# Nanobody mutations against a Staphylococcus haemolyticus DUF1542 protein

The target was a DUF1542 domain-containing protein from Staphylococcus haemolyticus, possibly just one domain of it. The site was largely helical, with hydrophobic side chains flanked by polar and charged ones. The binder was a 126-residue nanobody. All structures and binding effects here were computed, and none was measured experimentally.

Target sequence: MQPAVVKKDQAKAEIDNVAQAKKAEIDRNSNATEEEKVAAKSKVDEAATTIKQAIDKAVNNSEVDNAIDVGKTAINNIEADNSAKSKAIKHLQELVKQQMTKIEF

Starting nanobody, the initial parent sequence: QVQLVESGGGLVQAGGSLRLSCAVSGRTVGIAVMGWFRQAPGKEREFVAGIDIIIGDTYVADSAKGRFTISRDNAKNSVYLQMDSLKPEDTALYYCAAAEYKSYSFGPQGIGGDYWGQGTQVTVSS

The two are predicted to dock like this:
Amino acid sequence: MQPAVVKKDQAKAEIDNVAQAKKAEIDRNSNATEEEKVAAKSKVDEAATTIKQAIDKAVNNSEVDNAIDVGKTAINNIEADNSAKSKAIKHLQELVKQQMTKIEF
Amino acid sequence: QVQLVESGGGLVQAGGSLRLSCAVSGRTVGIAVMGWFRQAPGKEREFVAGIDIIIGDTYVADSAKGRFTISRDNAKNSVYLQMDSLKPEDTALYYCAAAEYKSYSFGPQGIGGDYWGQGTQVTVSS
């Protein structure tokens, strides 16, 4: 079993790798303006920071793994161009509605 | 265990403003989406606004667009609903809700699934 410090360091490194790969994908998006690319990459960095903070707060390996999975999903859903961003926003609205509506009182 | 506690409701004159707060406590790792729903007497519960608390994207229902703003404060583990230009038809019990991305909810019961607060009353007088 790895010490808790080592697992958290590895988890943060994995999030950084995902963030770097996503930023490279954003840079290759020929449908996005430079301003759109800068904005999308800022969201990637903010998401990575949020997840690293969650990793720091985790009290067991399961919570670390969960934070990684959440971070990968969030970062991979970030889109740069306006048309893709419009679709992603609509898709997320449907997911939020589905998640909230499934909770029946 | 995750707990959501709403506050900030009350009585307000039409045209006024209120700011609702939802404080999140407990095991918050895994929560990725938060939002506000409302239910008026005799009506179905309806979506008001939602936020992806990881990437910061927000979504507001058409009935509240331009008047309501959802935001987060990660340092306080809180999500807010700023309600401006309130109308009598905004009168309802407002619930905070939280959810995980479904792709992470695999286990015998999922990860604890979706969570709801007890609600805070908003009453807008004409």
């Amino acid at each position: 079993m790895q010490p808790a410090v080592v697992k958290k360091d590895q988890a943060k490194a994995e999030i950084d790798n995902v963030a770097q790969a996503k930023k490279a994908e954003i840079d290759r998006n020929s449908n996005a303006t430079e301003e759109e690319k800068v904005a999308a990459k800022s969201k990637v960095d903010e998401a990575a920071t949020t997840i690293k903070q969650a990793i720091d707060k985790a009290v067991n390996n399961s919570e670390v793994d969960n934070a990684i999975d959440v971070g990968k999903t969030a970062i991979n859903n970030i889109e740069a161009d306006n048309s893709a961003k419009s679709k992603a926003i609509k898709h997320l609205q449907e997911l939020v509605k589905q998640q909230m509506t499934k909770i029946e009182f | 265990q995750v707990q959501l506690v709403e506050s900030g409701g009350g009585l307000v004159q039409a045209g006024g403003s209120l700011r609702l707060s939802c404080a999140v406590s407990g095991r918050t790792v895994g929560i990725a989406v938060m939002g506000w729903f409302r239910q008026a007497p005799g009506k179905e519960r309806e979506f008001v606004a939602g936020i992806d608390i990881i990437i910061g994207d927000t979504y507001v229902a058409d009935s509240a667009k331009g008047r309501f703003t959802i935001s987060r404060d990660n340092a306080k583990n809180s999500v807010y609903l700023q309600m401006d230009s309130l109308k009598p038809e905004d009168t309802a019990l407002y619930y905070c809700a939280a959810a995980e991305y479904k792709s992470y909810s695999f286990g015998p019961q999922g990860i604890g699934g979706d969570y709801w607060g007890q609600g805070t009353q908003v009453t807008v007088s004409s």

Numbering runs sequentially along each chain, without an antibody scheme. All mutations were in the nanobody, and residues belong to it unless marked as the target's.

## V29→Y / D52→E

V29 in CDR1 rested against target E63, N66 and A67, while D52 in CDR2 made no consistent contact. Predicted affinity decreased sharply, and the mutant could not be placed reliably. Tyrosine may have been too bulky, though the longer acid could also have contributed.

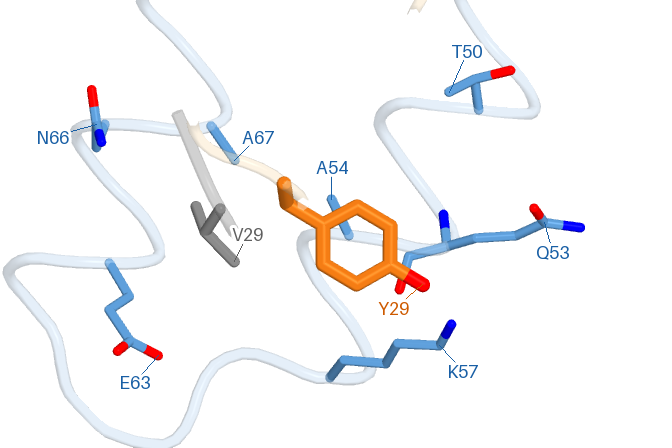
V29→Y is overlaid on the parent pose near target E63, N66 and A67, with the old side chain gray, the new one orange and target residues blue. In every panel, a dashed line is a polar contact in that particular model; the text counts only contacts that most of the models share.

## D52→T / I54→V / I55→P

In CDR2, D52 had no regular partner, I54 lay against target A47, I51, V70 and A74, and I55 met target A74 and I78. The modelled interface deteriorated severely, leaving no trustworthy pose. Shortening I54 and constraining the backbone with proline may have spoiled the fit to this hydrophobic patch.

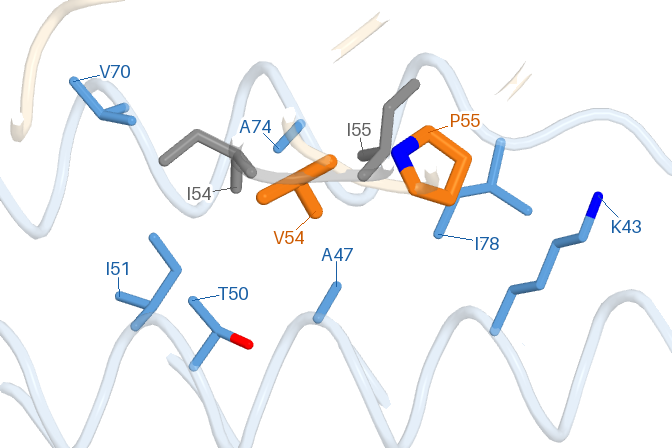
I54→V and I55→P are shown with target A47, I51, V70, A74 and I78.

## G35→V / A97→Y / E100→L

G35 in CDR1 and A97 in CDR3 grazed target M100, while E100 in CDR3 made no lasting contact. This mutant underperformed in silico, and its placement was uncertain. Enlarging two small residues near the nanobody core may have caused crowding.

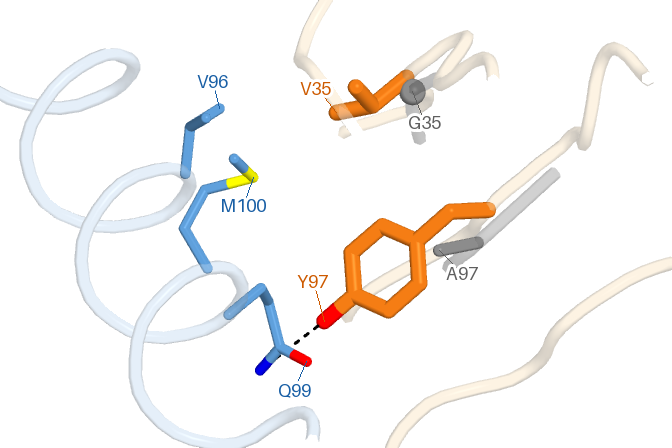
A97→Y and G35→V appear near target V96, Q99 and M100.

## V29→L / A99→N

V29 met target E63, N66 and A67, whereas A99 in CDR3 had no stable partner. Predicted affinity decreased, and no dependable pose emerged. As with tyrosine, limited room at position 29 was a possible cause, but neither substitution was tested alone.

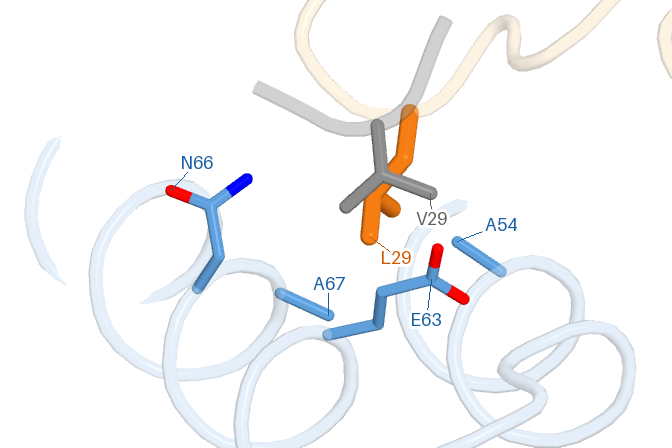
V29→L is drawn beside target E63, N66 and A67.

## V33→W / E100→Q / Y104→W

Neither V33 in CDR1 nor E100 and Y104 in CDR3 consistently touched the target. The mutant underperformed in silico, without a convincing binding mode. The contacts offered no explanation, although large tryptophans could have distorted the loops.

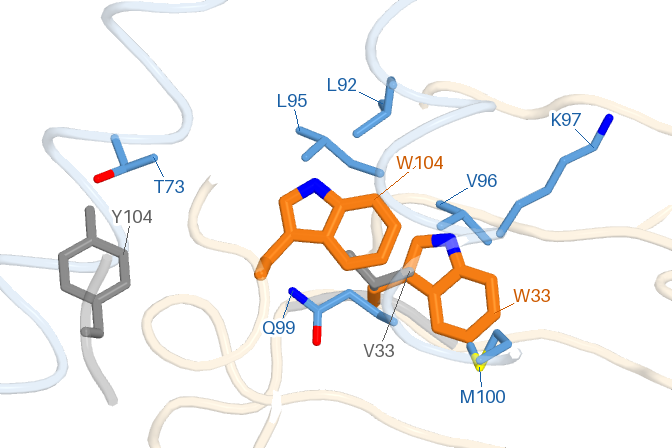
Y104→W and V33→W are overlaid on the parent pose near target T73, L92, L95 and V96.

## A32→P / I55→V / Y104→R

A32 in CDR1 brushed target V70, I55 met target A74 and I78, and Y104 had no regular partner. The modelled interface improved greatly, and this mutant became the parent sequence.

The nanobody repositioned, with P32 settling against target V70 and V55 adding target K43 to its earlier partners. R104 made no sustained contact. Elsewhere, T28 gained packing and a hydrogen bond with target E63, and framework F47 reached target L92. Proline may have stiffened CDR1 while valine allowed a closer fit, but their contributions could not be separated.

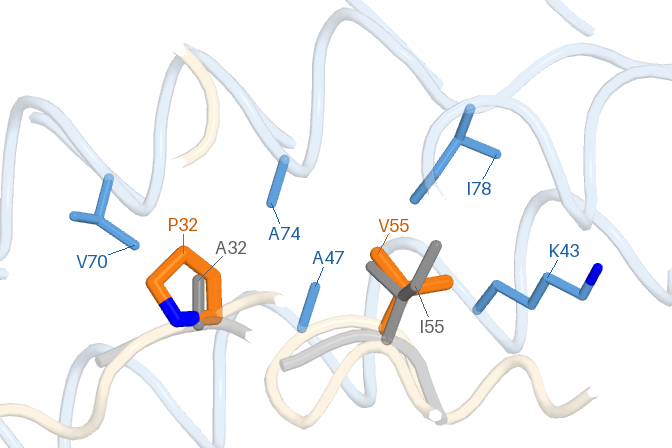
I55→V and A32→P are shown against target K43, V70, A74 and I78.

## Y59→K / F106→Y

Y59 in CDR2 contacted target I89 and Q93, and F106 in CDR3 contacted target L92. Predicted affinity decreased relative to the new parent sequence. In an altered pose, K59 kept only target Q93, while Y106 and F47 both lacked the target L92 contact. More polar side chains probably suited this hydrophobic stretch less well.

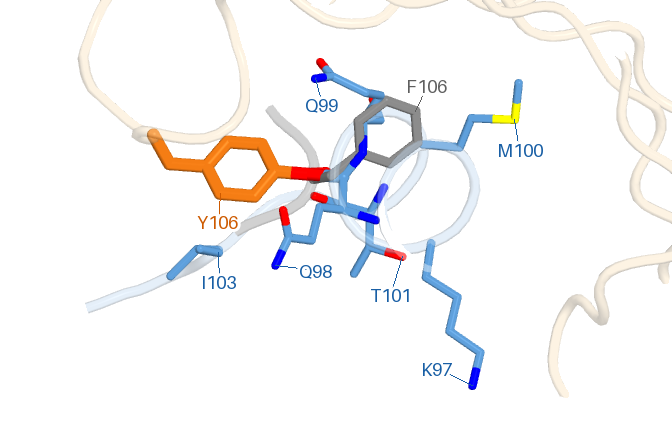
F106→Y is shown near target Q99, M100 and I103, with the parent laid onto the mutant's pose.

## D57→S / G107→K / G110→V

D57 in CDR2 formed a salt bridge with target K43, lay against target K85 and hydrogen-bonded to the target S86 backbone. In CDR3, G107 skimmed target L95 and G110 had no stable partner. The modelled interface deteriorated. As the nanobody moved, S57 only brushed target K43, and neither K107 nor V110 engaged. Losing the negative charge was a plausible cause.

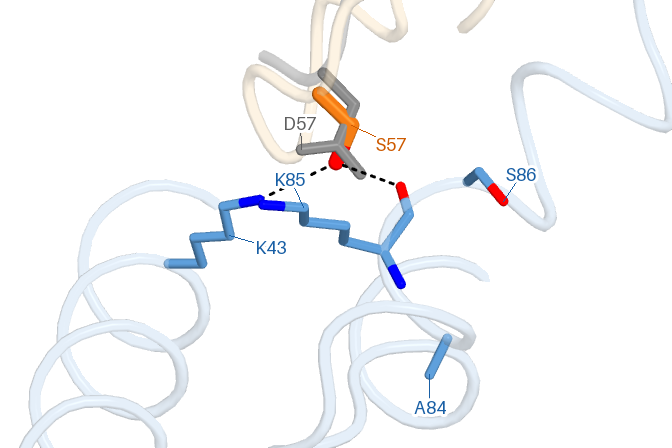
D57→S is drawn with target K43, K85 and S86.

## V55→L / I111→M

V55 contacted target K43, A74 and I78, and I111 in CDR3 met target I103. Predicted affinity was essentially unchanged, so the parent sequence stayed. The pose moved, L55 retained target A74 and I78, and M111 had no consistent partner. Position 55 apparently tolerated a larger aliphatic residue, and the lost contacts seemed dispensable.

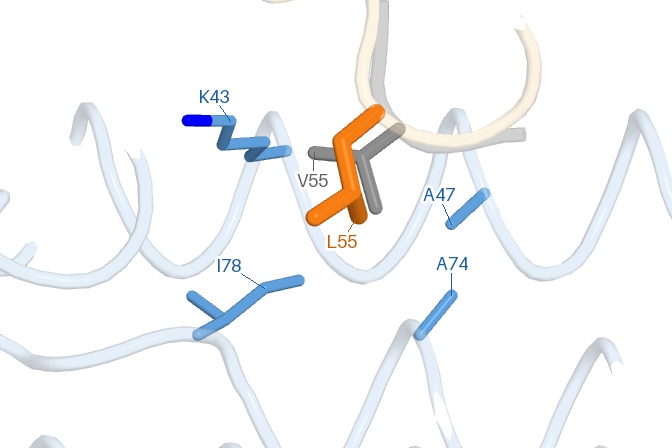
V55→L appears beside target K43, A74 and I78.

## D52→N / G107→L

D52 lightly touched target I89, as G107 did target L95. The mutant underperformed badly in silico and could not be positioned with confidence. These faint contacts did not explain the loss; the aspartate's charge or the glycine's flexibility may have supported loop shape.

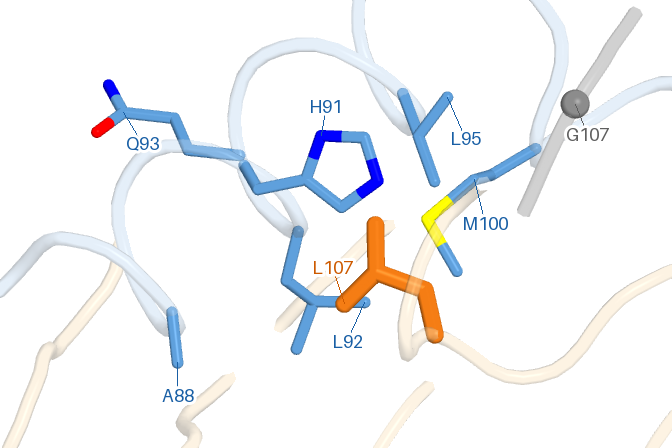
G107→L is overlaid on the parent pose near target H91, L92 and L95.

## T28→W / G50→V

T28 in CDR1 packed against and hydrogen-bonded to target E63, while G50 in CDR2 grazed target I89. The modelled interface held about level, and the parent sequence was retained.

In the rearranged complex, W28 made no lasting contact, but R27 formed a salt bridge with target E63. V50 and V33 reached target L92 as F47 left it, and V29 and D57 each lost some packing. Gains and losses seemingly cancelled.

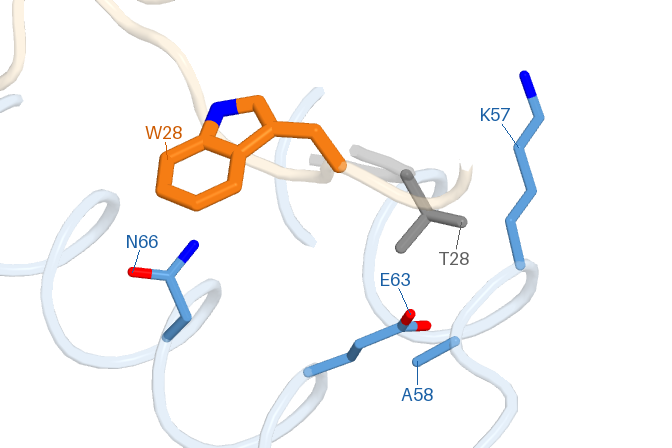
T28→W is shown near target K57, E63 and N66.

## D57→I / Y101→S / G107→S

D57 engaged target K43, K85 and S86, Y101 in CDR3 spanned target V70, T73, A74 and A88, and G107 skimmed target L95. Predicted affinity decreased steeply, with no reliable pose. Removing a salt-bridging acid and a broad aromatic surface together probably cost too much.

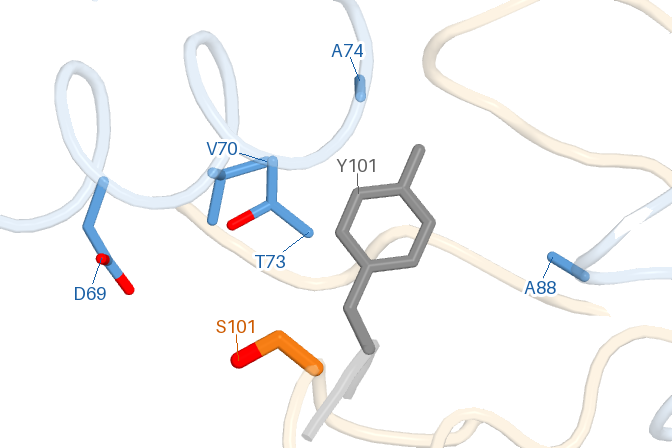
Y101→S is overlaid on the parent pose beside target V70, T73, A74 and A88.

## D57→E / G107→H / I111→K

D57 linked target K43, K85 and S86, G107 brushed target L95, and I111 met target I103. This mutant underperformed in silico. In a displaced pose, E57 kept the salt bridge but lost the backbone hydrogen bond, and neither H107 nor K111 engaged. T28 and F47 also lost contacts. Aspartate's length may have mattered alongside its charge, although both losing mutants with a modelled position 57 also replaced G107.

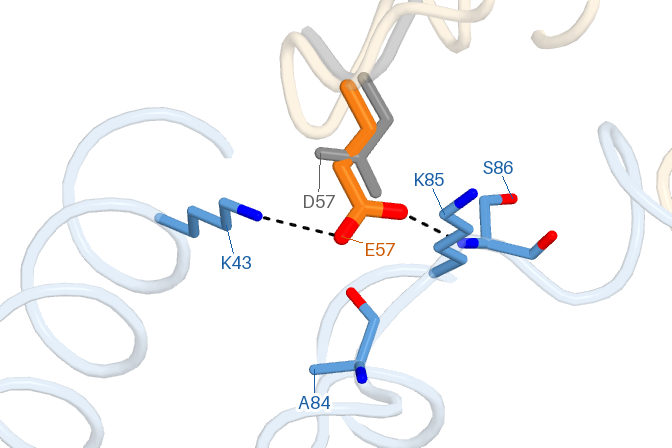
D57→E is drawn with target K43, K85 and S86.

## I51→L / Y59→F / G107→H

I51 in CDR2 grazed target I89, Y59 contacted target I89 and Q93, and G107 skimmed target L95. The modelled interface deteriorated markedly. The nanobody moved, leaving L51 and F59 without regular partners while H107 reached target F105. T28 lost target E63, and F47 lost target L92. An aromatic ring alone at position 59 may have been insufficient, but the other mutations clouded that inference.

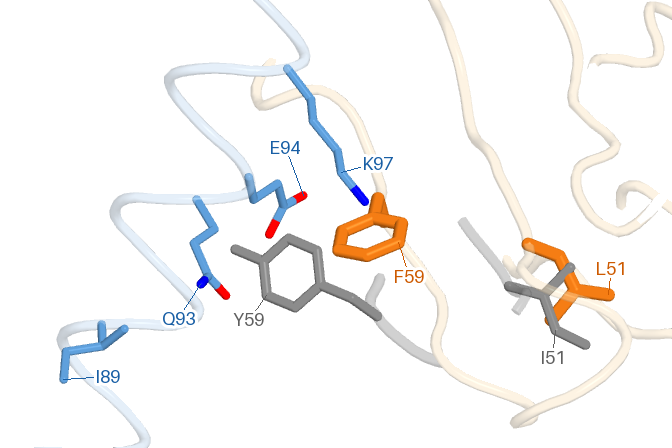
Y59→F and I51→L appear near target I89, Q93 and K97.

## K102→Y / P108→I / G112→I

In CDR3, K102 and P108 lacked consistent partners, and G112 brushed target I103. Predicted affinity decreased substantially, and the binding mode was unresolved. The contacts gave little explanation; a branched side chain replacing glycine may have disturbed the loop.

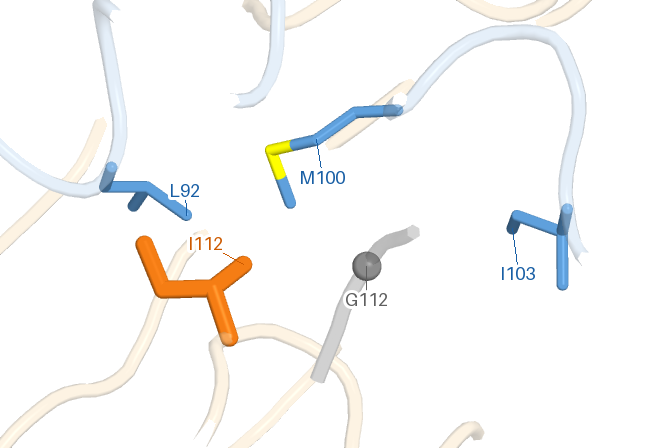
G112→I is overlaid on the parent pose near target L92, M100 and I103.

## V33→L / Y101→K / P108→L

V33 touched target A88, Y101 covered target V70, T73, A74 and A88, and P108 had no stable partner. The mutant underperformed heavily in silico, yielding no credible pose. Like serine, lysine probably could not replace the ring on this mostly nonpolar surface, though neither was tested alone.

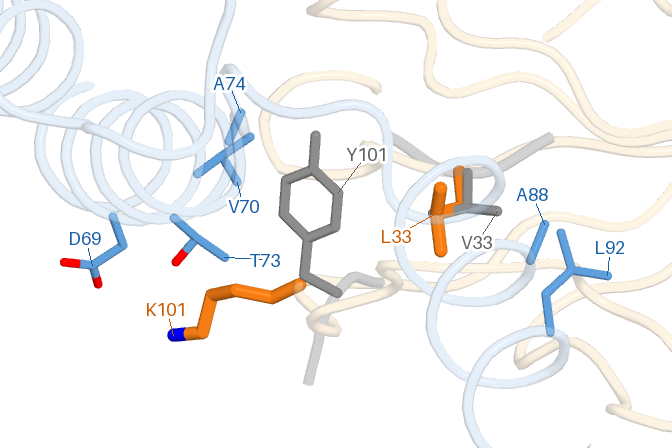
Y101→K and V33→L are overlaid on the parent pose near target V70, T73, A74 and A88.

## G30→I / P108→L

Neither G30 in CDR1 nor P108 made sustained contact with the target. The modelled interface improved, and both mutations entered the parent sequence.

I30 nestled against target A67 and V70 and made a backbone hydrogen bond to target N66, while L108 only brushed target L95 and Q99. V29 exchanged target A67 for target N66, D52 gained packing with target I89, and T28 lost target E63. Isoleucine plausibly extended the hydrophobic coverage, though its effect was not isolated. P108→L had also appeared in the preceding mutant, suggesting that the other mutations drove that loss.

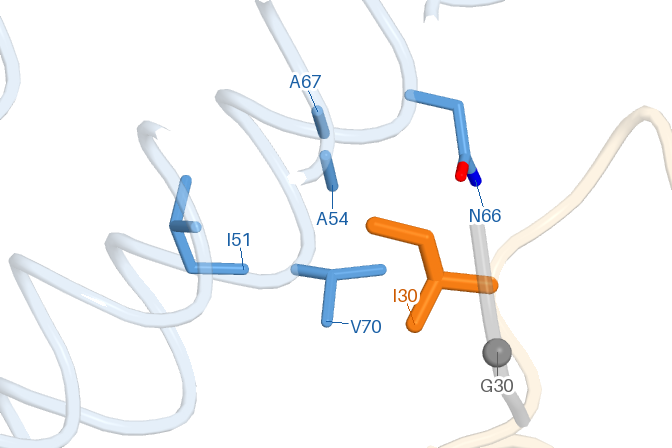
G30→I is shown beside target N66, A67 and V70.

## The resulting design

The best design carried G30→I / A32→P / I55→V / Y104→R / P108→L. It far outperformed the starting nanobody in silico, with moderate confidence in the predicted interface.

Final sequence: QVQLVESGGGLVQAGGSLRLSCAVSGRTVIIPVMGWFRQAPGKEREFVAGIDIIVGDTYVADSAKGRFTISRDNAKNSVYLQMDSLKPEDTALYYCAAAEYKSRSFGLQGIGGDYWGQGTQVTVSS

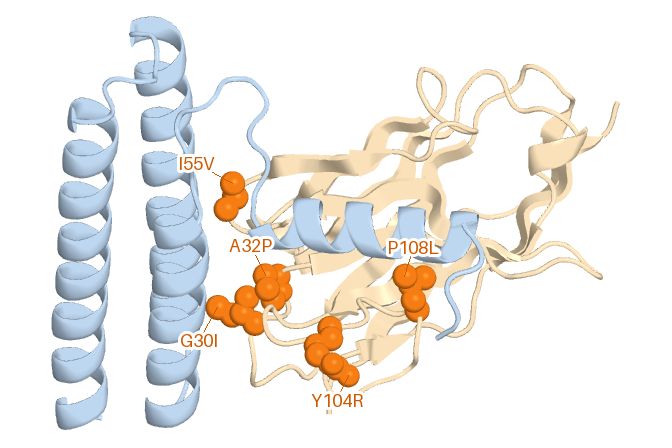
The whole final complex shows the target in pale blue and the nanobody in pale orange, with side chains that differ from the start as orange spheres.

## What this target wants from a binder

The predictions favored hydrophobic coverage of target A47, I51, A67, V70, A74 and I78. Aliphatic I30, P32, I54 and V55 supplied it, with leucine also tolerated at 55, and aromatic Y101 extended it to target T73 and A88. Aromatic F47, Y59 and F106 together covered target L92, Q93 and V96.

Among polar contacts, the models favored a short acid at 57, pairing with target K43 and the target S86 backbone. The final model also had D52 hydrogen-bonded to target S86, the T58 backbone bonded to target K85, and framework R72 salt-bridged to target E46. The T28 contact with target E63 appeared expendable.

The predictions argued against enlarging V29 or replacing D52, D57, Y59, Y101 or G107. Every mutant that did so underperformed in silico, but each carried several mutations, so these cautions remain inferences.